The target is a nucleotidyl transferase of the AbiEii/AbiGii toxin family, from Euryarchaeota.

Target sequence: MADPEILRYLSIKTGLGLKFLSKDEKISIALEQLRELFPEVILKGGTALNRVYLIKSGVGRFSEDIDLDFVSDKDLNEKISAINERVGEIKYFDVEGPHIVHMTLRFDCFYMNEFGDRDRIRLEFYLTRTEFMKLEDVLVKSPFVETHPAIFKVYSMEDLMARKFIALYRRMEGKDIYDLFYCLEMDFDKNVMRKALNLMLDF

Starting minibinder sequence: MKKVKELFKLLLSFRVDDEDEETLDEFFDILKEIIRFKAKEFEHGEPPDDEDYKEVIKKAKELYEKIKEKQ

A model of the two together, with the target as the first chain:
């Protein structure tokens, strides 16, 4: 973990508030453990997009949630039991949950930050099958705080772009606009992206 | 607001299985324009300029007919 003096320096350098830098580091610590505890998960969402793809162009933003697809042929109750068991092994956090919403298991991973405040990371496991074009085994690292990177199975940039595009249609959020604006300027496979959109419209 | 959502809906209706590079370029150029409209809507709360919207919707409709003719 970075000490508070390093975080203060990084806050000045990046313009990101101290609380967000602390959380960004804690997300990296959580991801290291999740990689070991859950070999069958696929990382997705804004954290995957920003820590794997947008970071390459220097435009990775702070993303505060960890979203995982739990890939298993087990029935629902067995999936829930397995996830609960392994989440219980996460170190450095006081983990509360699950809260079950529409085939999603939500955990709140609490910690005391370097400034004496209690904060938390939201961790979600999605239990429904997700259609996709391509998976990657890639390094996932913070755009802000130097930590040990973890190799995760993640959806391709094109798959993540397609999901963001549909999310933007359903809601208006600045982070979705940011992500798609920069992704569309990067080098991506247009045929894969278009096919990924088709897959997600079929569901 | 409503205009941009209708343009999204039109573009999402495209079922393009095999397309040449030019057709895919056109598709993603329209997506970029949609993102630009959404950014203005988010920042200012206002719909896109009527002339800008008419140009993009025309391109989207022409692309739709081009794709449909190949099927």
């Amino acid at each position: 973990m970075a000490d508070p003096e390093i975080l203060r320096y990084l806050s000045i350098k990046t313009g990101l508030g101290l609380k967000f830098l602390s959380k960004d580091e804690k997300i990296s610590i959580a991801l290291e453990q999740l990689r070991e505890l859950f070999p069958e998960v696929i990382l997705k969402g804004g954290t995957a997009l920003n820590r794997v793809y947008l970071i390459k162009s220097g435009v990775g933003r702070f993303s505060e949630d960890i979203d995982l697809d739990f890939v298993s042929d087990k029935d629902l109750n067995e999936k829930i039991s397995a996830i609960n068991e392994r989440v219980g092994e996460i170190k450095y956090f006081d983990v509360e949950g699950p809260h079950i919403v529409h085939m999603t298991l939500r955990f709140d991973c609490f910690y005391m930050n370097e400034f004496g405040d209690r904060d938390r990371i939201r961790l979600e496991f999605y239990l429904t099958r997700t259609e996709f074009m391509k998976l990657e085994d890639v390094l996932v690292k913070s755009p802000f705080v130097e930590t040990h990177p973890a190799i995760f199975k993640v959806y391709s940039m094109e798959d993540l772009m397609a999901r963001k595009f549909i999310a933007l249609y359903r809601r208006m959020e600045g982070k979705d606009i940011y992500d798609l604006f920069y992704c569309l300027e990067m080098d991506f496979d247009k045929n894969v992206m278009r096919k990924a959109l088709n897959l997600m419209l079929d569901f | 607001m409503k205009k941009v959502k209708e343009l999204f809906k039109l573009l999402l209706s495209f079922r393009v299985d095999d397309e040449d590079e030019e057709t895919l370029d056109e598709f993603f150029d329209i997506l970029k324009e949609i993102i630009r409209f959404k950014a203005k809507e988010f920042e200012h709360g206002e719909p896109p300029d009527d002339e800008d919207y008419k140009e993009v919707i025309k391109k989207a409709k022409e692309l739709y007919e081009k794709i449909k003719e190949k099927q």

All structures and binding effects described here are computed, and none has been measured.

The first design changes binder lysine 9 to arginine and ranks about level with the start, so it is not kept. In the first helix, Lys9 only grazes the target's Tyr169, whereas arginine rests against it, with no evident benefit.

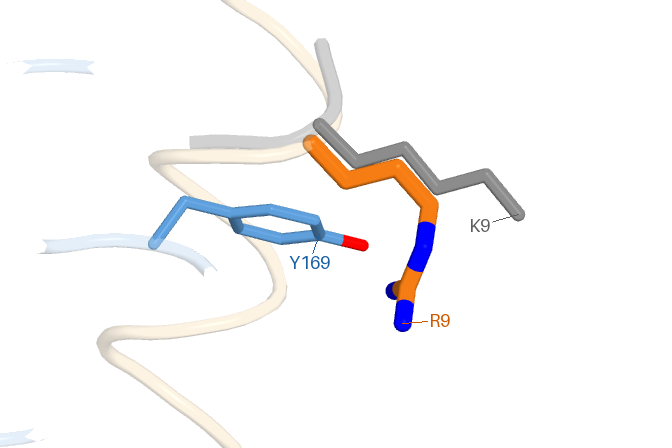
Lysine 9 to arginine, with the old side chain in gray, the new one in orange and target Tyr169 in blue. Dashes in these pictures mark polar contacts in a single prediction; some don't hold up in repeat predictions, and the text doesn't count them.

Changing lysine 32 to glutamate and alanine 39 to leucine, both in the second helix, also leaves predicted binding about the same. Leu39 reaches target Ile177, Tyr178 and Phe181, but Glu32 trades packing against target Leu184 for a place near the like-charged Glu185. A gain and a penalty may cancel, and neither replacement is kept.

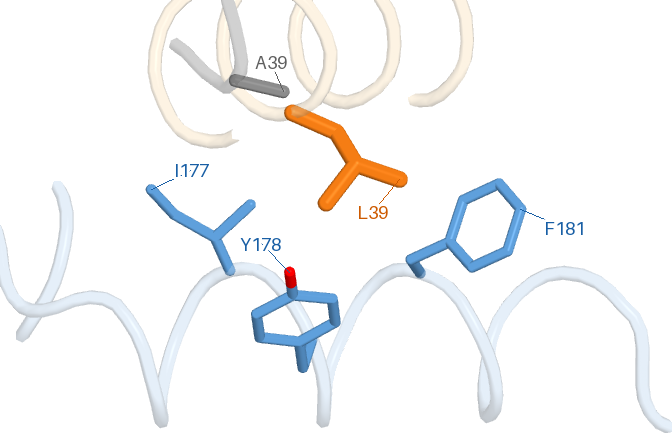
Alanine 39 to leucine, with target Ile177, Tyr178 and Phe181.

With phenylalanine 8 to tyrosine and aspartate 18 to alanine, the binder is predicted to bind better and becomes the best design so far. Tyr8 keeps the ring's contacts with target Phe165, Leu168 and Tyr169 and adds a hydrogen bond to the Phe165 backbone. In the loop between the helices, Asp18 hardly reached target Lys195, while Ala18 lies against Arg194 and Lys195 and bonds through its backbone to Asn191. Binder Glu19 also gains a hydrogen bond to target Asn191 and a salt bridge to Lys195. These additions appear to outweigh losses elsewhere, though neither replacement can be credited alone.

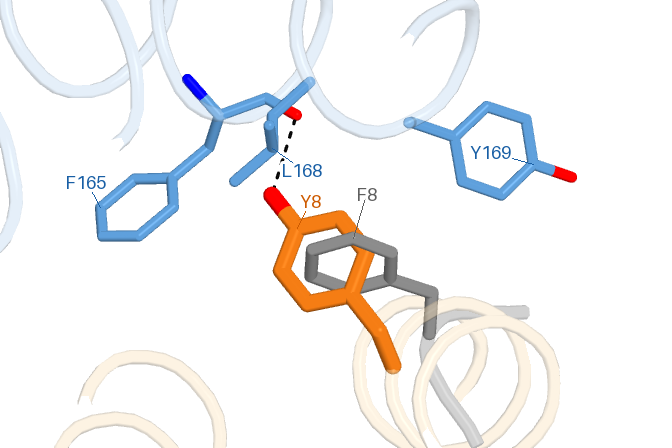
Phenylalanine 8 to tyrosine, with target Phe165, Leu168 and Tyr169.

Glutamate 21 to aspartate ranks lower than the best design so far and is dropped. Neither residue holds a steady contact with the target, so the contacts do not explain the result.

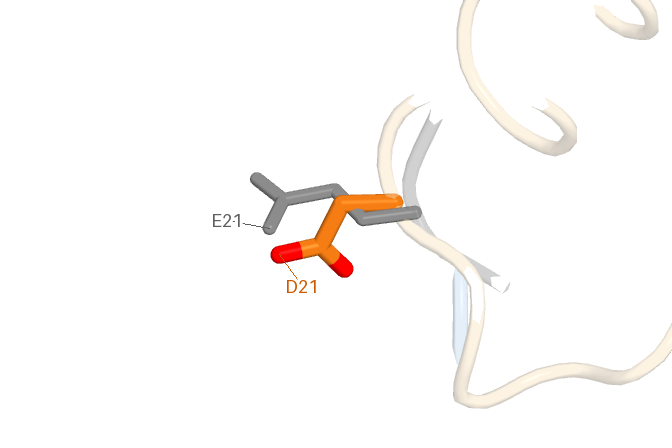
Glutamate 21 to aspartate, with no target residue near enough to draw.

The next design takes leucine 12, lysine 32 and alanine 39 all to glutamine, and is expected to be a far weaker binder. Gln12 still touches target Tyr169, and Gln39 reaches Ile177 and Phe181. Gln32 stays against target Leu184 but lacks the hydrogen bond that lysine makes to its backbone in the best design so far. Binder Phe14 also loses its backbone bond to target Arg194. A polar amide may suit the aromatic surface less well than leucine does, but the effects cannot be separated.

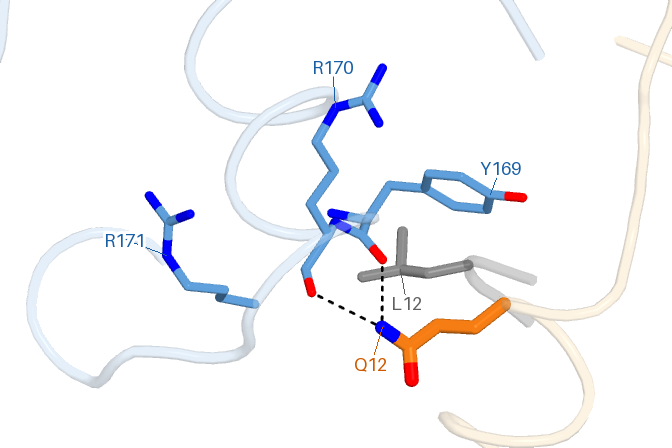
Leucine 12 to glutamine, with the old binder laid onto the new pose beside target Tyr169, Arg170 and Arg171.

Glutamate 19 to aspartate, phenylalanine 28 to glutamate and arginine 36 to asparagine together rank far lower. The binder cannot be placed reliably, so only the old contacts are known. Glu19 bonded to target Asn191 and Lys195, and Arg36 touched target Phe181 and paired with Glu185. Phe28 sat among target Phe188, Lys190, Met193 and Leu197. Putting a charge into that largely hydrophobic patch is one plausible cause.

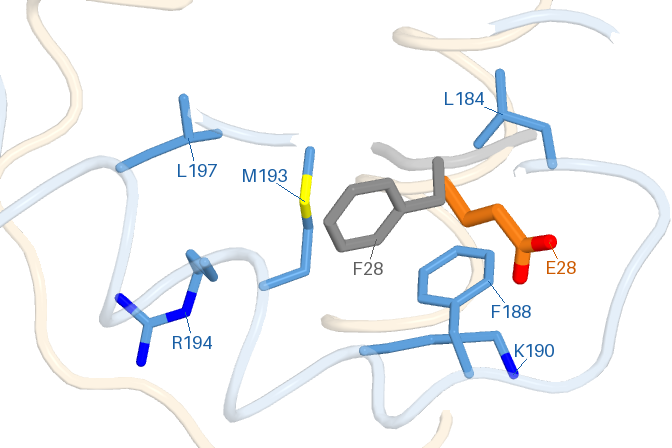
Phenylalanine 28 to glutamate, with target residues including Phe188, Lys190, Met193 and Leu197.

The modelled interface deteriorates on changing tyrosine 8 to leucine and phenylalanine 42 to histidine. His42 keeps the old contacts with target Gly174 and Ile177. Leu8 still touches target Phe165 but loses the hydrogen bond and the packing against Leu168 and Tyr169, which suggests that position 8 is the more costly change.

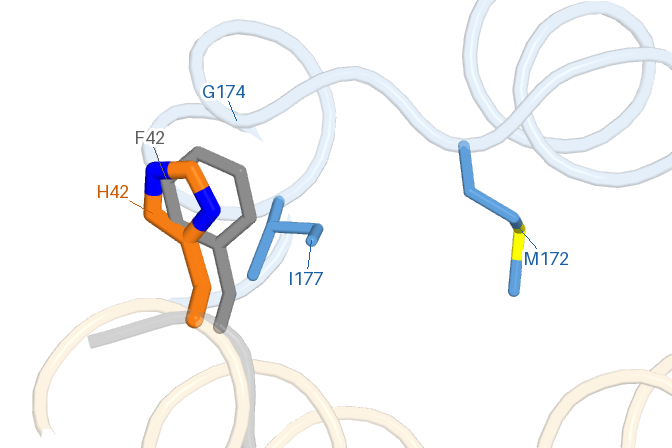
Phenylalanine 42 to histidine, with target Met172, Gly174 and Ile177.

A design combining glutamate 19 to alanine, phenylalanine 27 to leucine and alanine 39 to valine is predicted to bind far worse. Ala19 gives up the bonds to target Asn191 and Lys195, and Leu27 no longer reaches target Leu197. Binder Phe14 and Ala18 lose their backbone hydrogen bonds to the target too. New contacts, including Val39 against target Tyr178 and Phe181, apparently cannot compensate.

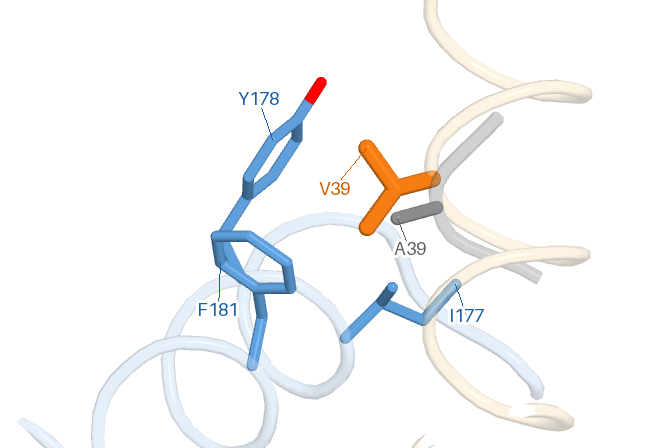
Alanine 39 to valine, with target Ile177, Tyr178 and Phe181.

Valine 16 to aspartate, a single replacement in the loop, ranks far lower. Valine simply leaned on target Arg194, whereas aspartate forms a salt bridge and a backbone hydrogen bond with it and also bonds to Asn198. However, binder Phe14 and Ala18 lose their backbone bonds to target Arg194 and Asn191, respectively. The new polar contacts may not repay the cost of rearranging the loop and stripping water from a carboxylate.

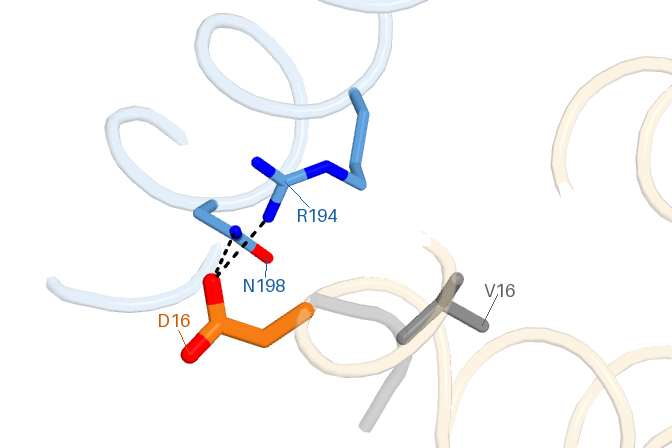
Valine 16 to aspartate, with target Arg194 and Asn198.

Changing valine 16 to isoleucine, lysine 32 to histidine and alanine 39 to lysine improves the modelled interface, and all three replacements are carried forward. Ile16 preserves the nonpolar contact with target Arg194. His32 gives up the backbone bond to target Leu184 but spreads across Phe181, Leu184 and Glu185, with a hydrogen bond to Glu185. Lys39 extends to target Phe181 and Tyr182, beyond alanine's reach. Broader coverage of this target helix may explain the gain, although no replacement is tested alone.

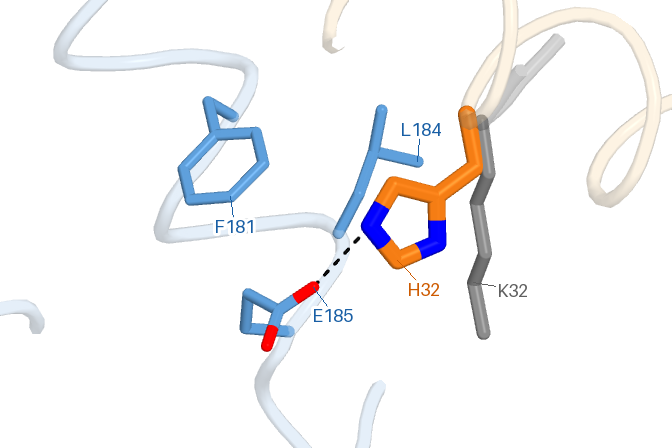
Lysine 32 to histidine, with target Phe181, Leu184 and Glu185.

With lysine 38 to methionine, the design is expected to be a stronger binder and becomes the best design so far. Met38, in the second helix, keeps lysine's contacts with target Met172 and Ile177 and adds Leu168. These neighbors are all hydrophobic, so a flexible, uncharged side chain probably suits them better.

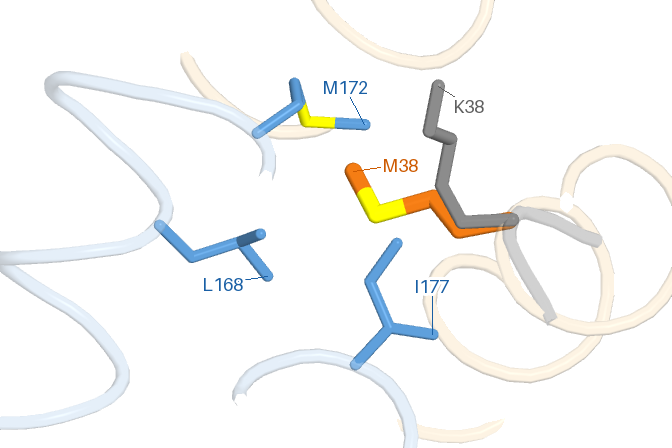
Lysine 38 to methionine, with target Leu168, Met172 and Ile177.

Tyrosine 8 to lysine, paired with phenylalanine 28 to tyrosine, is predicted to bind far worse. Lys8 stays against target Leu168 and Tyr169 and bonds to the Leu168 backbone, but loses Phe165 entirely. Tyr28 retains the old packing and adds hydrogen bonds to the target backbone at Lys190 and Arg194. The lost ring at position 8, the cost of burying a hydroxyl at position 28, or both could be responsible.

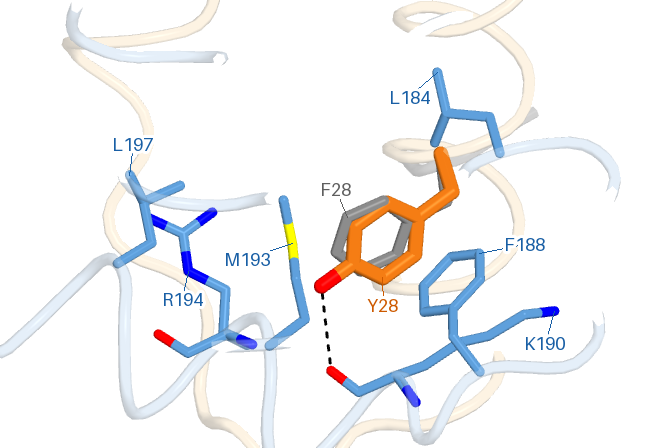
Phenylalanine 28 to tyrosine, with target residues including Phe188, Lys190, Met193 and Arg194.

The ranking hardly moves with lysine 9 to arginine and leucine 10 to phenylalanine, and neither is kept. Arg9 adds a hydrogen bond to the backbone of target Tyr169, a residue that lysine already lies against. Position 10 has no lasting target contact with either side chain.

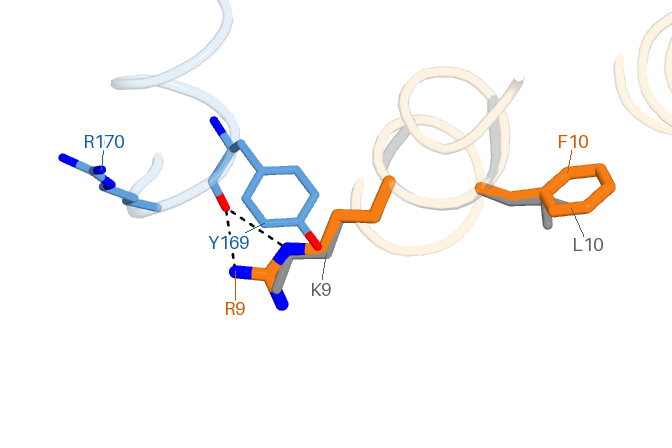
Lysine 9 to arginine and leucine 10 to phenylalanine, with target Tyr169 and Arg170.

A design with phenylalanine 28 to leucine and phenylalanine 42 to asparagine is predicted to bind about as well as the best design so far, which stays in place. Leu28 holds target Phe188 and Lys190 but lets go of Met193, and Asn42 holds target Ile177 but not Gly174. Neither ring seems essential, though new contacts elsewhere, such as a backbone bond from binder Ile16 to target Asn198, may offset a loss.

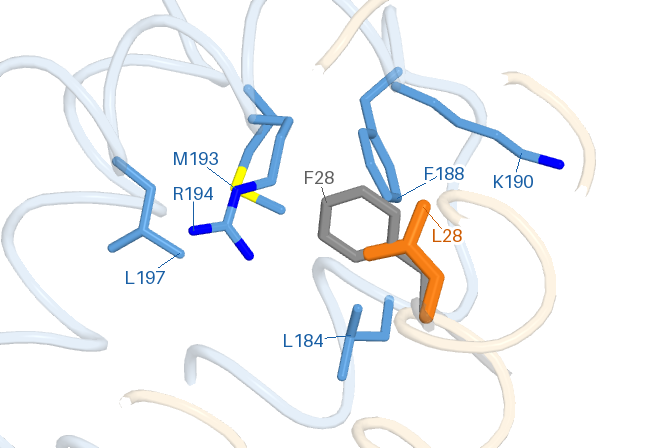
Phenylalanine 28 to leucine, with target residues including Phe188, Lys190 and Met193.

Lysine 9 to arginine, glutamate 19 to aspartate and glutamate 21 to aspartate together rank about the same and are not retained. Arg9 again bonds to the backbone of target Tyr169. The shorter Asp19 keeps the salt bridge to target Lys195 but loses Asn191, which now bonds to binder Asp21. That exchange may be why Asp21 is tolerated here despite ranking lower on its own in an earlier design.

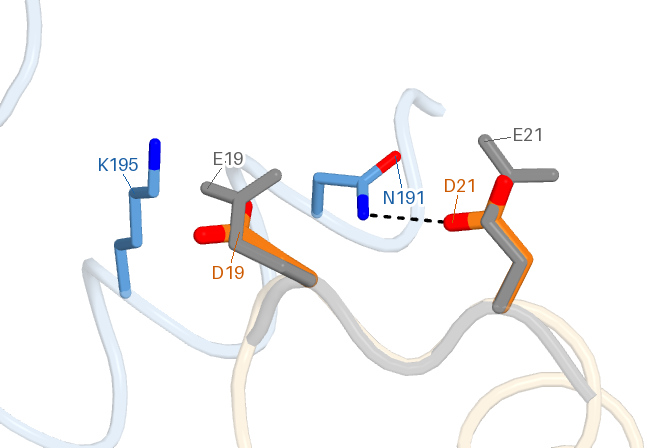
Glutamate 19 to aspartate and glutamate 21 to aspartate, with target Asn191 and Lys195.

Lysine 9 to arginine, now alone on the best design so far, leaves predicted binding essentially unchanged. Both side chains lie against target Tyr169, and arginine's extra bond to its backbone seems to add little, so lysine stays.

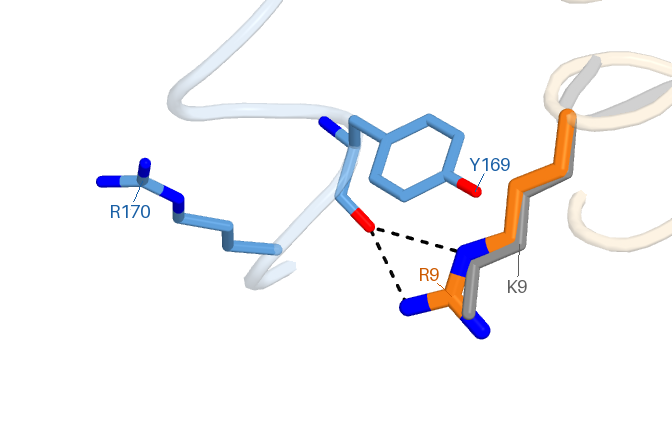
Lysine 9 to arginine, with target Tyr169 and Arg170.

The best design overall is the one that introduced lysine 38 to methionine. It also carries phenylalanine 8 to tyrosine, valine 16 to isoleucine, aspartate 18 to alanine, lysine 32 to histidine and alanine 39 to lysine. It ranks far higher than the start, and its interface is predicted with confidence.

Final sequence: MKKVKELYKLLLSFRIDAEDEETLDEFFDILHEIIRFMKKEFEHGEPPDDEDYKEVIKKAKELYEKIKEKQ

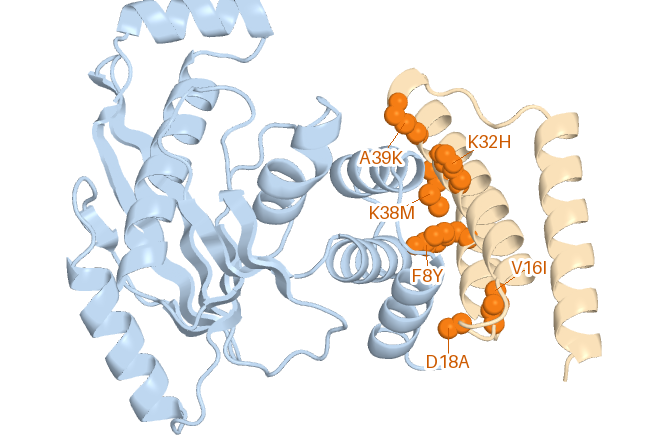
The final complex, with the target in pale blue, the binder in pale orange and the side chains that differ from the start as orange spheres.

For this target, the predictions favor two helices that cover its hydrophobic surface, joined by a loop that meets its polar residues. The clearest single gain is methionine at binder position 38, against target Leu168, Met172 and Ile177. At position 8, the best designs have a tyrosine that spans target Phe165, Leu168 and Tyr169 and bonds to the backbone. Binder Leu12, Phe27, Phe28, Leu31 and Ile35 supply further hydrophobic contact. His32 and Lys39, favored as a group with Ile16, cover the area around target Phe181.

In the loop, the predictions prefer a branched nonpolar residue at position 16 against target Arg194. The best designs also have alanine at 18, with its backbone bonded to target Asn191, and an acid at 19 paired with target Lys195. Positions 9 and 10 tolerate the replacements tried, as do 28 and 42 when given leucine and asparagine together.

The predictions argue against aspartate at 16 and against aspartate at 21 on its own. Less certainly, because these replacements came in combinations, they disfavor leucine or lysine at 8, glutamine at 12, alanine at 19, leucine at 27, and glutamate or tyrosine at 28. They give no reason to pursue an extra hydrogen bond at the expense of hydrophobic packing or the loop's fit.